# Mutations in a minibinder against a PKD domain-containing protein

The target is a PKD domain-containing protein from Intrasporangiaceae.

Target sequence: MAMVLAAFHDTDFARPTLDVQPRGNVTLVTLPTYFQTSWPQGGYQPGEIDQVDPARMAGFRVEIRPRVKSITYDYGDGSTSGATTSLGGPYPEGDITRTYTRAGDFTVRADVTYSGQFRVNGGQWIDIPGDVTIRGTPEDLTVKTAHARLVSH

Starting binder sequence: VDDEGVYVEYNDGELVPVSEFLERVSGYLGPVDIEKVSDPELLRIIFSYNIKVASRRIALAKSEEELKYLESVKKQAEDSFDAVSKEIARRQ

Backbone model:
């Protein structure tokens, strides 16, 4: 068990990225900003099986399978979504939104908590106790106020 | 010939032609508390653009399901445009 826990924590889990709408990562006070979690190429994706080096496992064939347990969206203004299973999305289907109340520069991210399962020599999948939280790639978001202005020539 | 001389001024003093601003906020839709916004005329411009975008997506729809969805999106933008127009009139 201790070797499995160590291998689980050493797994190169996929690090999520956060897509922002409006695109270009500039939004306005009072207008909802939409967020969507995605996984770039690289690392072990949710459900992707990692075979642990047998030399680390006393010659046993150990496989680890990560599972997404929850996602927490950090809006950069001191608030979060709390734990959710939603990947968000664009308007109008997206359910992960934030309406900012002040202009400023914020850092936003989606943090993923992985749980996992392991099996030995092709046996049953067994739940790994404990979780691993991976911080998502941070994104800069600029929140502005704006008004229409007529400019004479 | 568009709105010659109409710009959006951000809080940092940057001036952006309204056409460029609309490209930056493309696809930006959603509920807004119209009574609390400081510049409802800018918001009306955004909703007008959203109506145009939805109409174009409707013309390109590939299925009846997508069409019904996009028509609801367009109606929501039209309702928002009407609501903000009433708020503009109320503030005058």
């Amino acid at each position: 068990m201790a070797m499995v826990l160590a291998a689980f924590h050493d797994t190169d889990f996929a690090r999520p990225t956060l897509d922002v709408q409006p695109r270009g990562n500039v939004t306005l006070v009072t207008l909802p900003t939409y967020f969507q979690t995605s996984w770039p190429q690289g690392g072990y994706q949710p459900g992707e099986i990692d075979q642990v080096d047998p030399a680390r496992m006393a010659g046993f064939r150990v496989e680890i399978r990560p599972r997404v347990k929850s996602i927490t969206y950090d809006y950069g203004d001191g608030s979060t979504s709390g734990a959710t299973t939603s990947l968000g999305g664009p308007y109008p289907e997206g359910d992960i939104t934030r309406t900012y109340t002040r202009a400023g520069d914020f850092t936003v991210r989606a943090d993923v908590t992985y749980s996992g399962q392991f099996r030995v020599n092709g046996g049953q999948w067994i739940d790994i106790p404990g979780d691993v939280t991976i911080r998502g790639t941070p994104e800069d978001l600029t929140v502005k106020t704006a008004h229409a202005r007529l400019v004479s020539h | 010939v568009d709105d010659e001389g109409v710009y959006v001024e951000y809080n940092d003093g940057e001036l952006v032609p309204v056409s460029e601003f609309l490209e930056r906020v493309s696809g930006y839709l959603g509920p807004v508390d119209i009574e609390k916004v400081s510049d409802p005329e800018l918001l009306r411009i955004i909703f007008s653009y959203n109506i145009k975008v939805a109409s174009r997506r409707i013309a390109l729809a590939k299925s009846e399901e997508e069409l019904k969805y996009l028509e609801s999106v367009k109606k929501q933008a039209e309702d928002s445009f009407d609501a903000v127009s009433k708020e503009i009139a109320r503030r005058q």

Every structure and effect described here comes from computational prediction, not from measurement.

## Y10R/R24L/I45F

This mutant changes binder Y10 in the first strand, R24 in the first helix and I45 in the second. The starting design has no reliable placement on the target, so their contacts are unknown. Predicted binding is reduced. The mutant cannot be placed either, leaving the cause open.

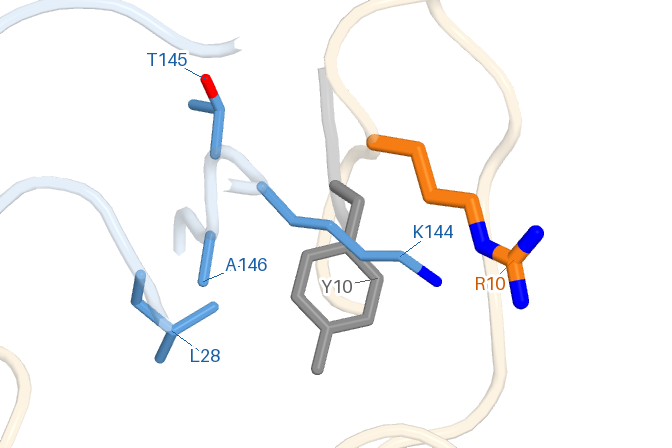
Y10R near target L28, K144, T145 and A146, with the old side chain gray, the new one orange and target residues blue. These views use one predicted model apiece and draw its polar contacts as dashes; the text goes by what most predictions agree on, which may be fewer bonds.

## Y7Q/L29F/L43V

Y7 lies in the binder's first strand, L29 in a loop and L43 in the second helix, all without known partners. Predicted binding is essentially unchanged, and the starting design remains the current lead. Contacts do emerge: Q7 forms a backbone hydrogen bond with target R149 and leans on V151, while F29 meets target L31. V43 has no consistent partner. Backbone pairing needs no particular side chain, so it says little about glutamine itself.

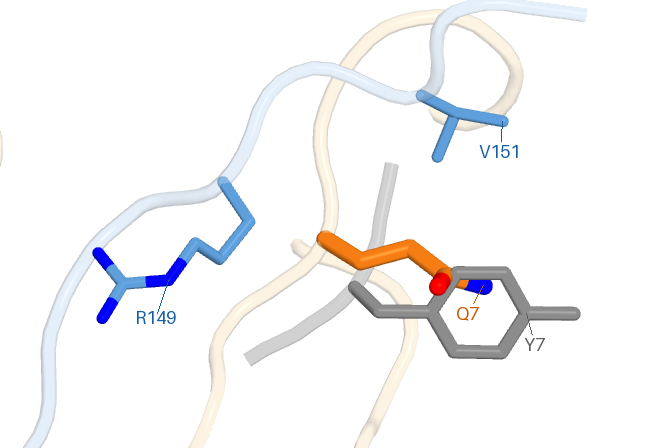
Y7Q beside target R149 and V151.

## E9Y/Y10D/Q76Y

Binder strand residues E9 and Y10, whose contacts are undefined, exchange acidic and aromatic character, and Q76 in the third helix becomes aromatic. The result is reduced predicted binding. With no dependable pose, the three effects cannot be separated.

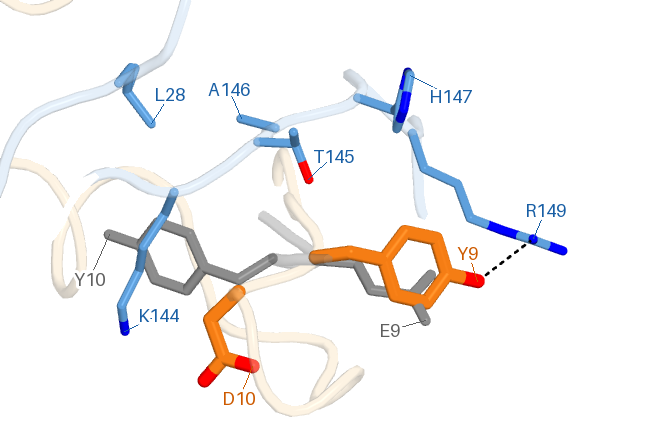
E9Y and Y10D near target L28, K144, H147 and R149.

## Y10I/N11S/Y69I

Isoleucine replaces binder tyrosines in the first strand and third helix, and loop residue N11 shrinks to serine. None has an assigned contact. Predicted binding is reduced and the placement stays uncertain. Losing either ring could matter, but neither loss is tested alone.

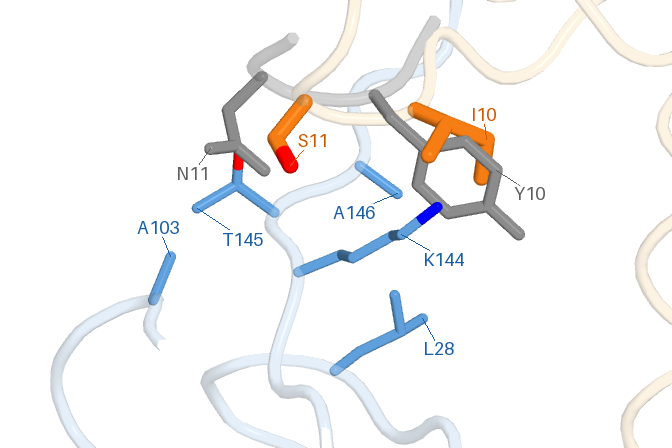
Y10I and N11S near target L28, A103, K144 and T145.

## E9Q/N11L/D12E

At the binder's first strand and following loop, still without known partners, E9 loses its charge, N11 turns hydrophobic and D12 lengthens. This set reduces predicted binding. No trustworthy contacts are available to explain why.

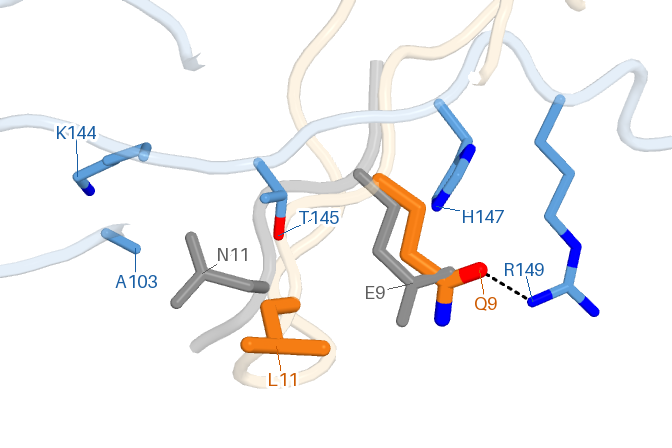
E9Q and N11L near target K144, T145, H147 and R149.

## L15M/Y28F/P31K

Binder L15 in the second strand becomes methionine, Y28 in the first helix loses its hydroxyl, and loop residue P31 becomes lysine. Their original contacts are unknown. Predicted binding stays about level. Since the pose remains unresolved, this is weak evidence that an interface would tolerate these changes.

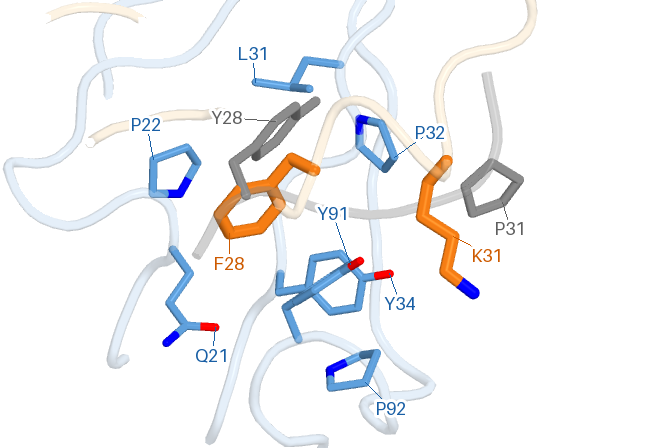
Y28F and P31K near target Q21, P22, L31, Y34 and Y91.

## G5V/E14Y/Y69W

Larger side chains replace binder G5 in a loop, E14 in the second strand and Y69 in the third helix, none with an established partner. There is no appreciable change in predicted binding. Position 69 stays aromatic, which may make that substitution mild, but no reliable contacts support the idea.

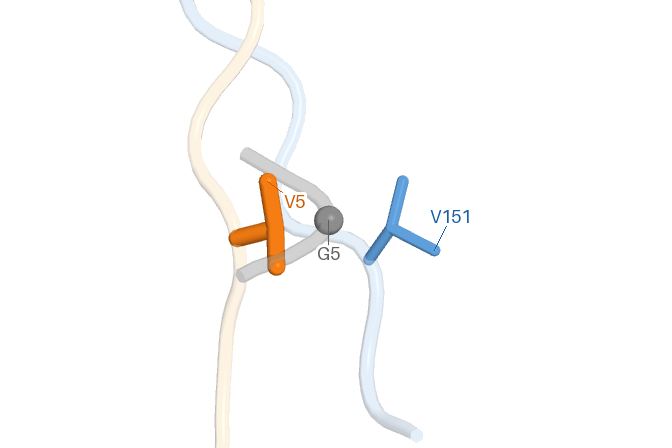
G5V near target V151, with the parent binder overlaid on the mutant's pose.

## Y10T/I45L/Y69R

Binder Y10 becomes a small polar residue, Y69 becomes positively charged, and I45 in the second helix becomes its isomer. What they originally touch is undetermined. Predicted binding is reduced, again without a clear pose. As with Y10I/N11S/Y69I, both rings go at once.

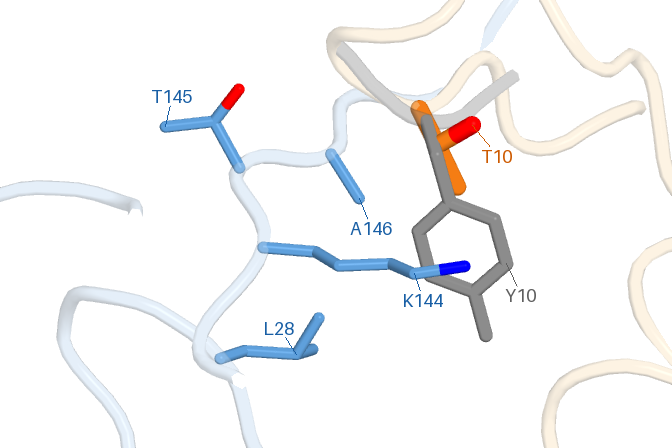
Y10T near target L28, K144, T145 and A146.

## E4I/V8L/Y10N

These mutations affect binder loop residue E4 and strand residues V8 and Y10, all lacking defined contacts. The mutant shows reduced predicted binding and no settled placement. Arginine, aspartate, isoleucine, threonine and asparagine at position 10 have now each accompanied a decline. That suggests the tyrosine is useful, although other mutations are always present.

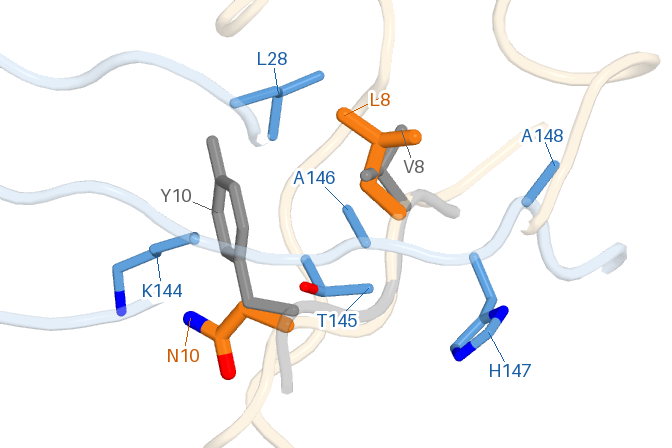
Y10N and V8L near target L28, K144, A146, H147 and A148.

## E4D/V32I/Y69E

Conservative changes at binder loop residues E4 and V32 accompany an acid in place of Y69. No partners are known for them. Predicted binding is reduced. The pose is still uncertain, but the result fits a possible preference for an aromatic residue at position 69.

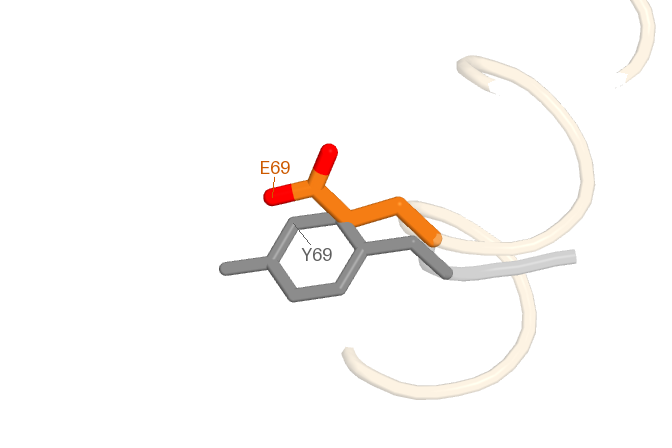
Y69E, with the parent binder overlaid on the mutant's pose and no target residue close enough to draw.

## N11S/E23D/I46F

Binder N11 in a loop and E23 in the first helix become shorter, while I46 in the second helix gains a ring. None has an assigned partner beforehand. Predicted binding is improved, and this mutant becomes the current lead.

S11 forms a backbone hydrogen bond with target T145. D23 makes a salt bridge with target R23 and also hydrogen-bonds to it through its own backbone. F46 only grazes target L28. These polar links may help settle the binder, but no single mutation earns the credit, and N11S also appears in the less favorable Y10I/N11S/Y69I.

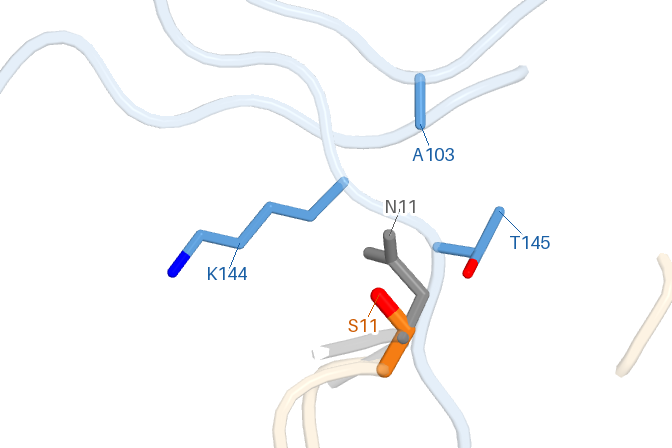
N11S near target A103, K144 and T145.

## S19A/N50H/R57E

In the current lead, binder S19 in the first helix and N50 and R57 in the second have no consistent target contact. Predicted binding is sharply reduced when they change together, and the pose becomes unreliable. Lost contacts do not explain this. The charge reversal at position 57 is one untested possibility.

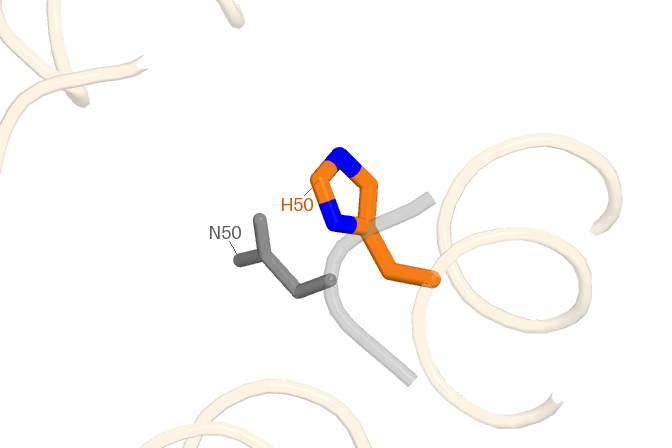
N50H overlaid on the earlier design's pose, with no target residue close enough to draw.

## N50H/V53A/A83L

N50H now comes with a smaller side chain at binder V53, in the same helix, and a larger one at A83 in the third. None of the original residues touches the target steadily. Predicted binding is again greatly reduced, and the binder loses its defined placement. The contacts offer no explanation, and either companion of the histidine could be responsible.

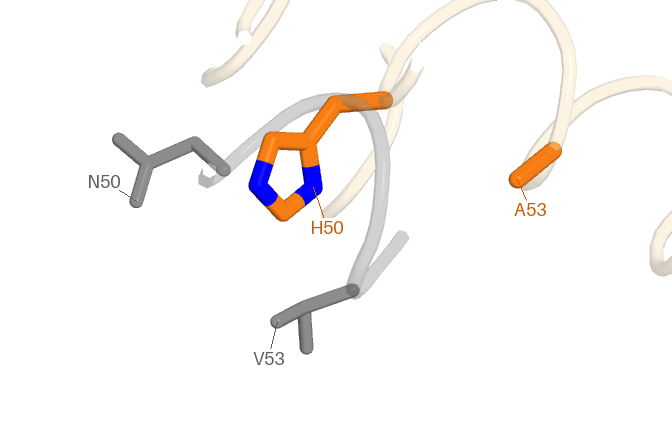
N50H and V53A overlaid on the earlier design's pose, with no target residue near enough to show.

## G27M/P40L/N50H

Binder G27 in the first helix gains a long hydrophobic side chain, while P40 and N50 change in the second helix. None has a stable target partner in the current lead. Predicted binding is greatly improved, making this the current lead, with N11S/E23D/I46F retained.

The pose shifts. M27 lies against target Q21, P22 and Y91. H50 rests on target L28 and hydrogen-bonds to T30 and the backbone of V29. L40 makes no lasting contact. Binder S11 and D12 gain contacts with target T145 and K144, respectively, while binder L15 leaves target R149 and binder F21 leaves target L28 and L31.

Methionine plausibly covers a surface that glycine cannot reach, and histidine suits a site offering both nonpolar and polar partners. Removing a proline might also steady the helix. Given the two earlier N50H mutants, any benefit from histidine depends on its context.

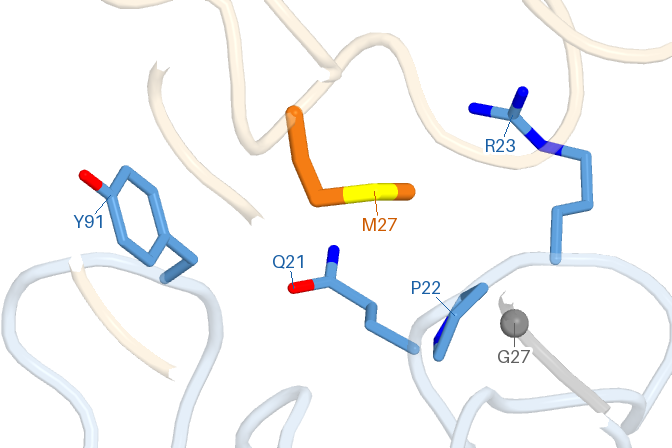
G27M near target Q21, P22, R23 and Y91, with the parent binder overlaid on the mutant's pose.

## E66Q/Y69E/E87D

All three sites are in the binder's third helix. E66 hydrogen-bonds to target T101, Y69 covers target V29, and E87 rests against target L150. This mutant's predicted binding is strongly reduced.

Q66 touches target T101 without the hydrogen bond, E69 leaves V29 for T101 and R102, and D87 still reaches L150. Elsewhere, binder F21 and V53 gain contacts, but Y10 loses target V26 and R24 loses target R23. An acid is probably a poor cover for valine, consistent with declines in every mutant lacking a ring at position 69. The lost hydrogen bond may contribute too.

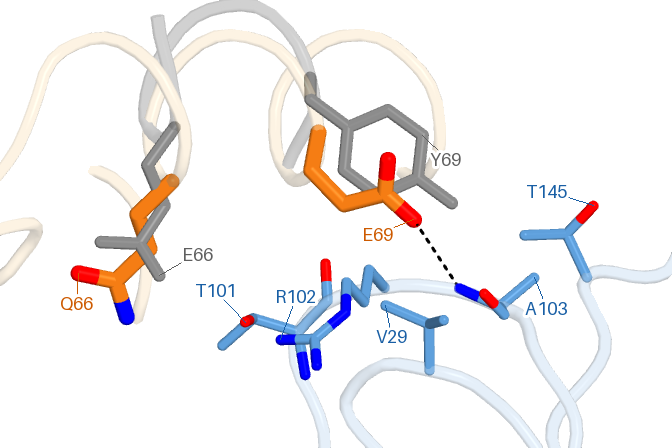
Y69E and E66Q near target V29, T101 and R102.

## Y28V/A54S/A83G

Binder Y28 nestles among target P22, L31, Y34 and Y91 and hydrogen-bonds to the backbones of target Q21 and P32. Binder A54, in the second helix, touches target T30, and A83 just brushes target L150. A large reduction in predicted binding follows, and no reliable pose remains.

Valine can supply neither the ring's reach nor its hydroxyl, making it a likely cause. The neutral Y28F mutant keeps the ring, though in a design without a defined pose. Serine and glycine could also weaken their helices.

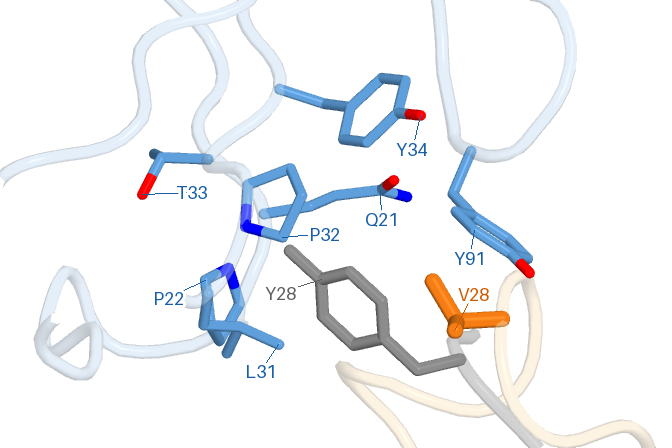
Y28V overlaid on the earlier design's pose, near target Q21, P22, L31, P32, Y34 and Y91.

## E66R/V73L/Q76R

Along the binder's third helix, E66 hydrogen-bonds to target T101, V73 touches target V29, and Q76 hydrogen-bonds to target T145 and H147 while lying against the latter. Predicted binding is reduced.

R66 keeps contact with target T101 but loses the hydrogen bond. R76 retains target H147 but gives up T145, while L73 reaches both V29 and T145. Smaller shifts occur elsewhere, including loss of binder D12's packing against target K144. The added bulk apparently does not compensate for the missing hydrogen bonds.

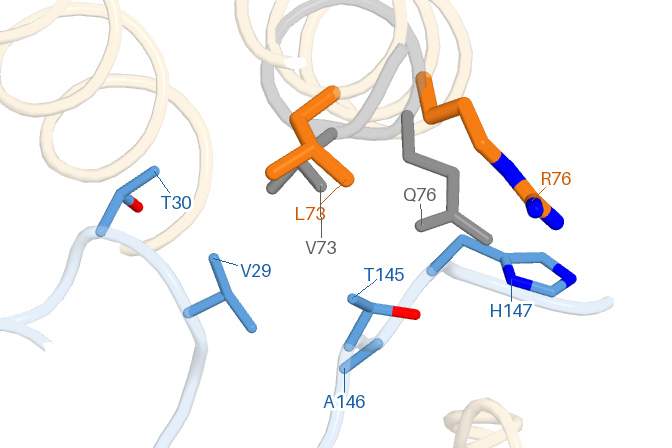
V73L and Q76R near target V29, T145 and H147.

## V6D/D12Y/Q76L

Binder V6 in the first strand rests on target L150, loop residue D12 forms a salt bridge with target K144, and Q76 links target T145 and H147. Predicted binding is reduced by a wide margin, and the placement becomes uncertain. Each mutation removes suitable chemistry: a nonpolar contact, a complementary charge or a hydrogen-bonding amide. Any or all could account for the decline.

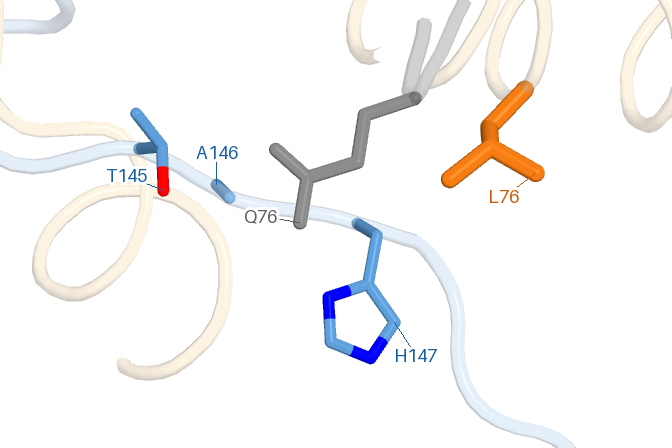
Q76L overlaid on the earlier design's pose, near target T145, A146 and H147.

## N11S/E23D/G27M/P40L/I46F/N50H

The best design overall combines N11S/E23D/I46F with G27M/P40L/N50H. Its predicted binding is greatly improved over the start, and its interface is modelled with confidence.

Final binder sequence: VDDEGVYVEYSDGELVPVSEFLDRVSMYLGPVDIEKVSDLELLRIFFSYHIKVASRRIALAKSEEELKYLESVKKQAEDSFDAVSKEIARRQ

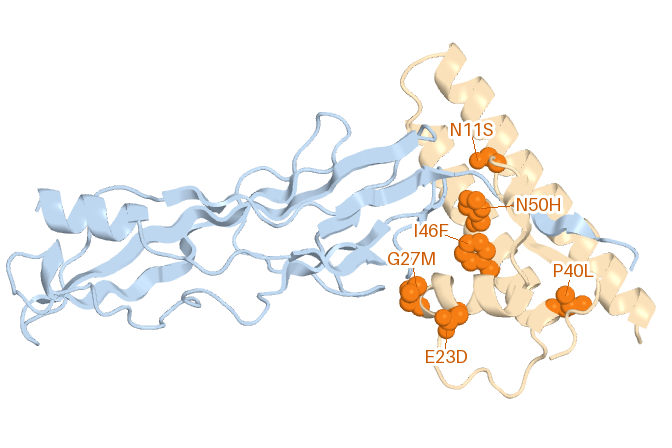
The whole final complex, with the target pale blue, the binder pale orange and side chains that differ from the start shown as orange spheres.

The predictions favor a binder strand that pairs with the target's edge, using the backbones of binder G5, Y7, E9 and S11 against target V151, R149, H147 and T145. Acids suit the nearby positive charges, with binder E9 at target R149 and binder D12 and E14 at target K144. Binder V6 supplies a nonpolar partner for target L150, and Y10 lays a ring across target V26, L28, K144 and A146.

They also favor large hydrophobic or aromatic side chains over the target's loops. Binder M27 and Y28 cover the patch around target P22 and Y91, while binder F46, Y49 and V53 gather around target L31. Binder Y69 and V73 cover target V29. Hydrogen-bonding side chains suit the polar sites: binder H50 at target T30, E66 at target T101, and Q76 at target T145 and H147.

The predictions argue against removing the rings at binder positions 10, 28 and 69, placing an acid at 6, or replacing D12, E66 or Q76. Position 57 also deserves caution about charge reversal, since binder R57 lies against target T30, T99 and T101 in the final model. Because every mutant combines several changes, these preferences remain inferences about individual residues.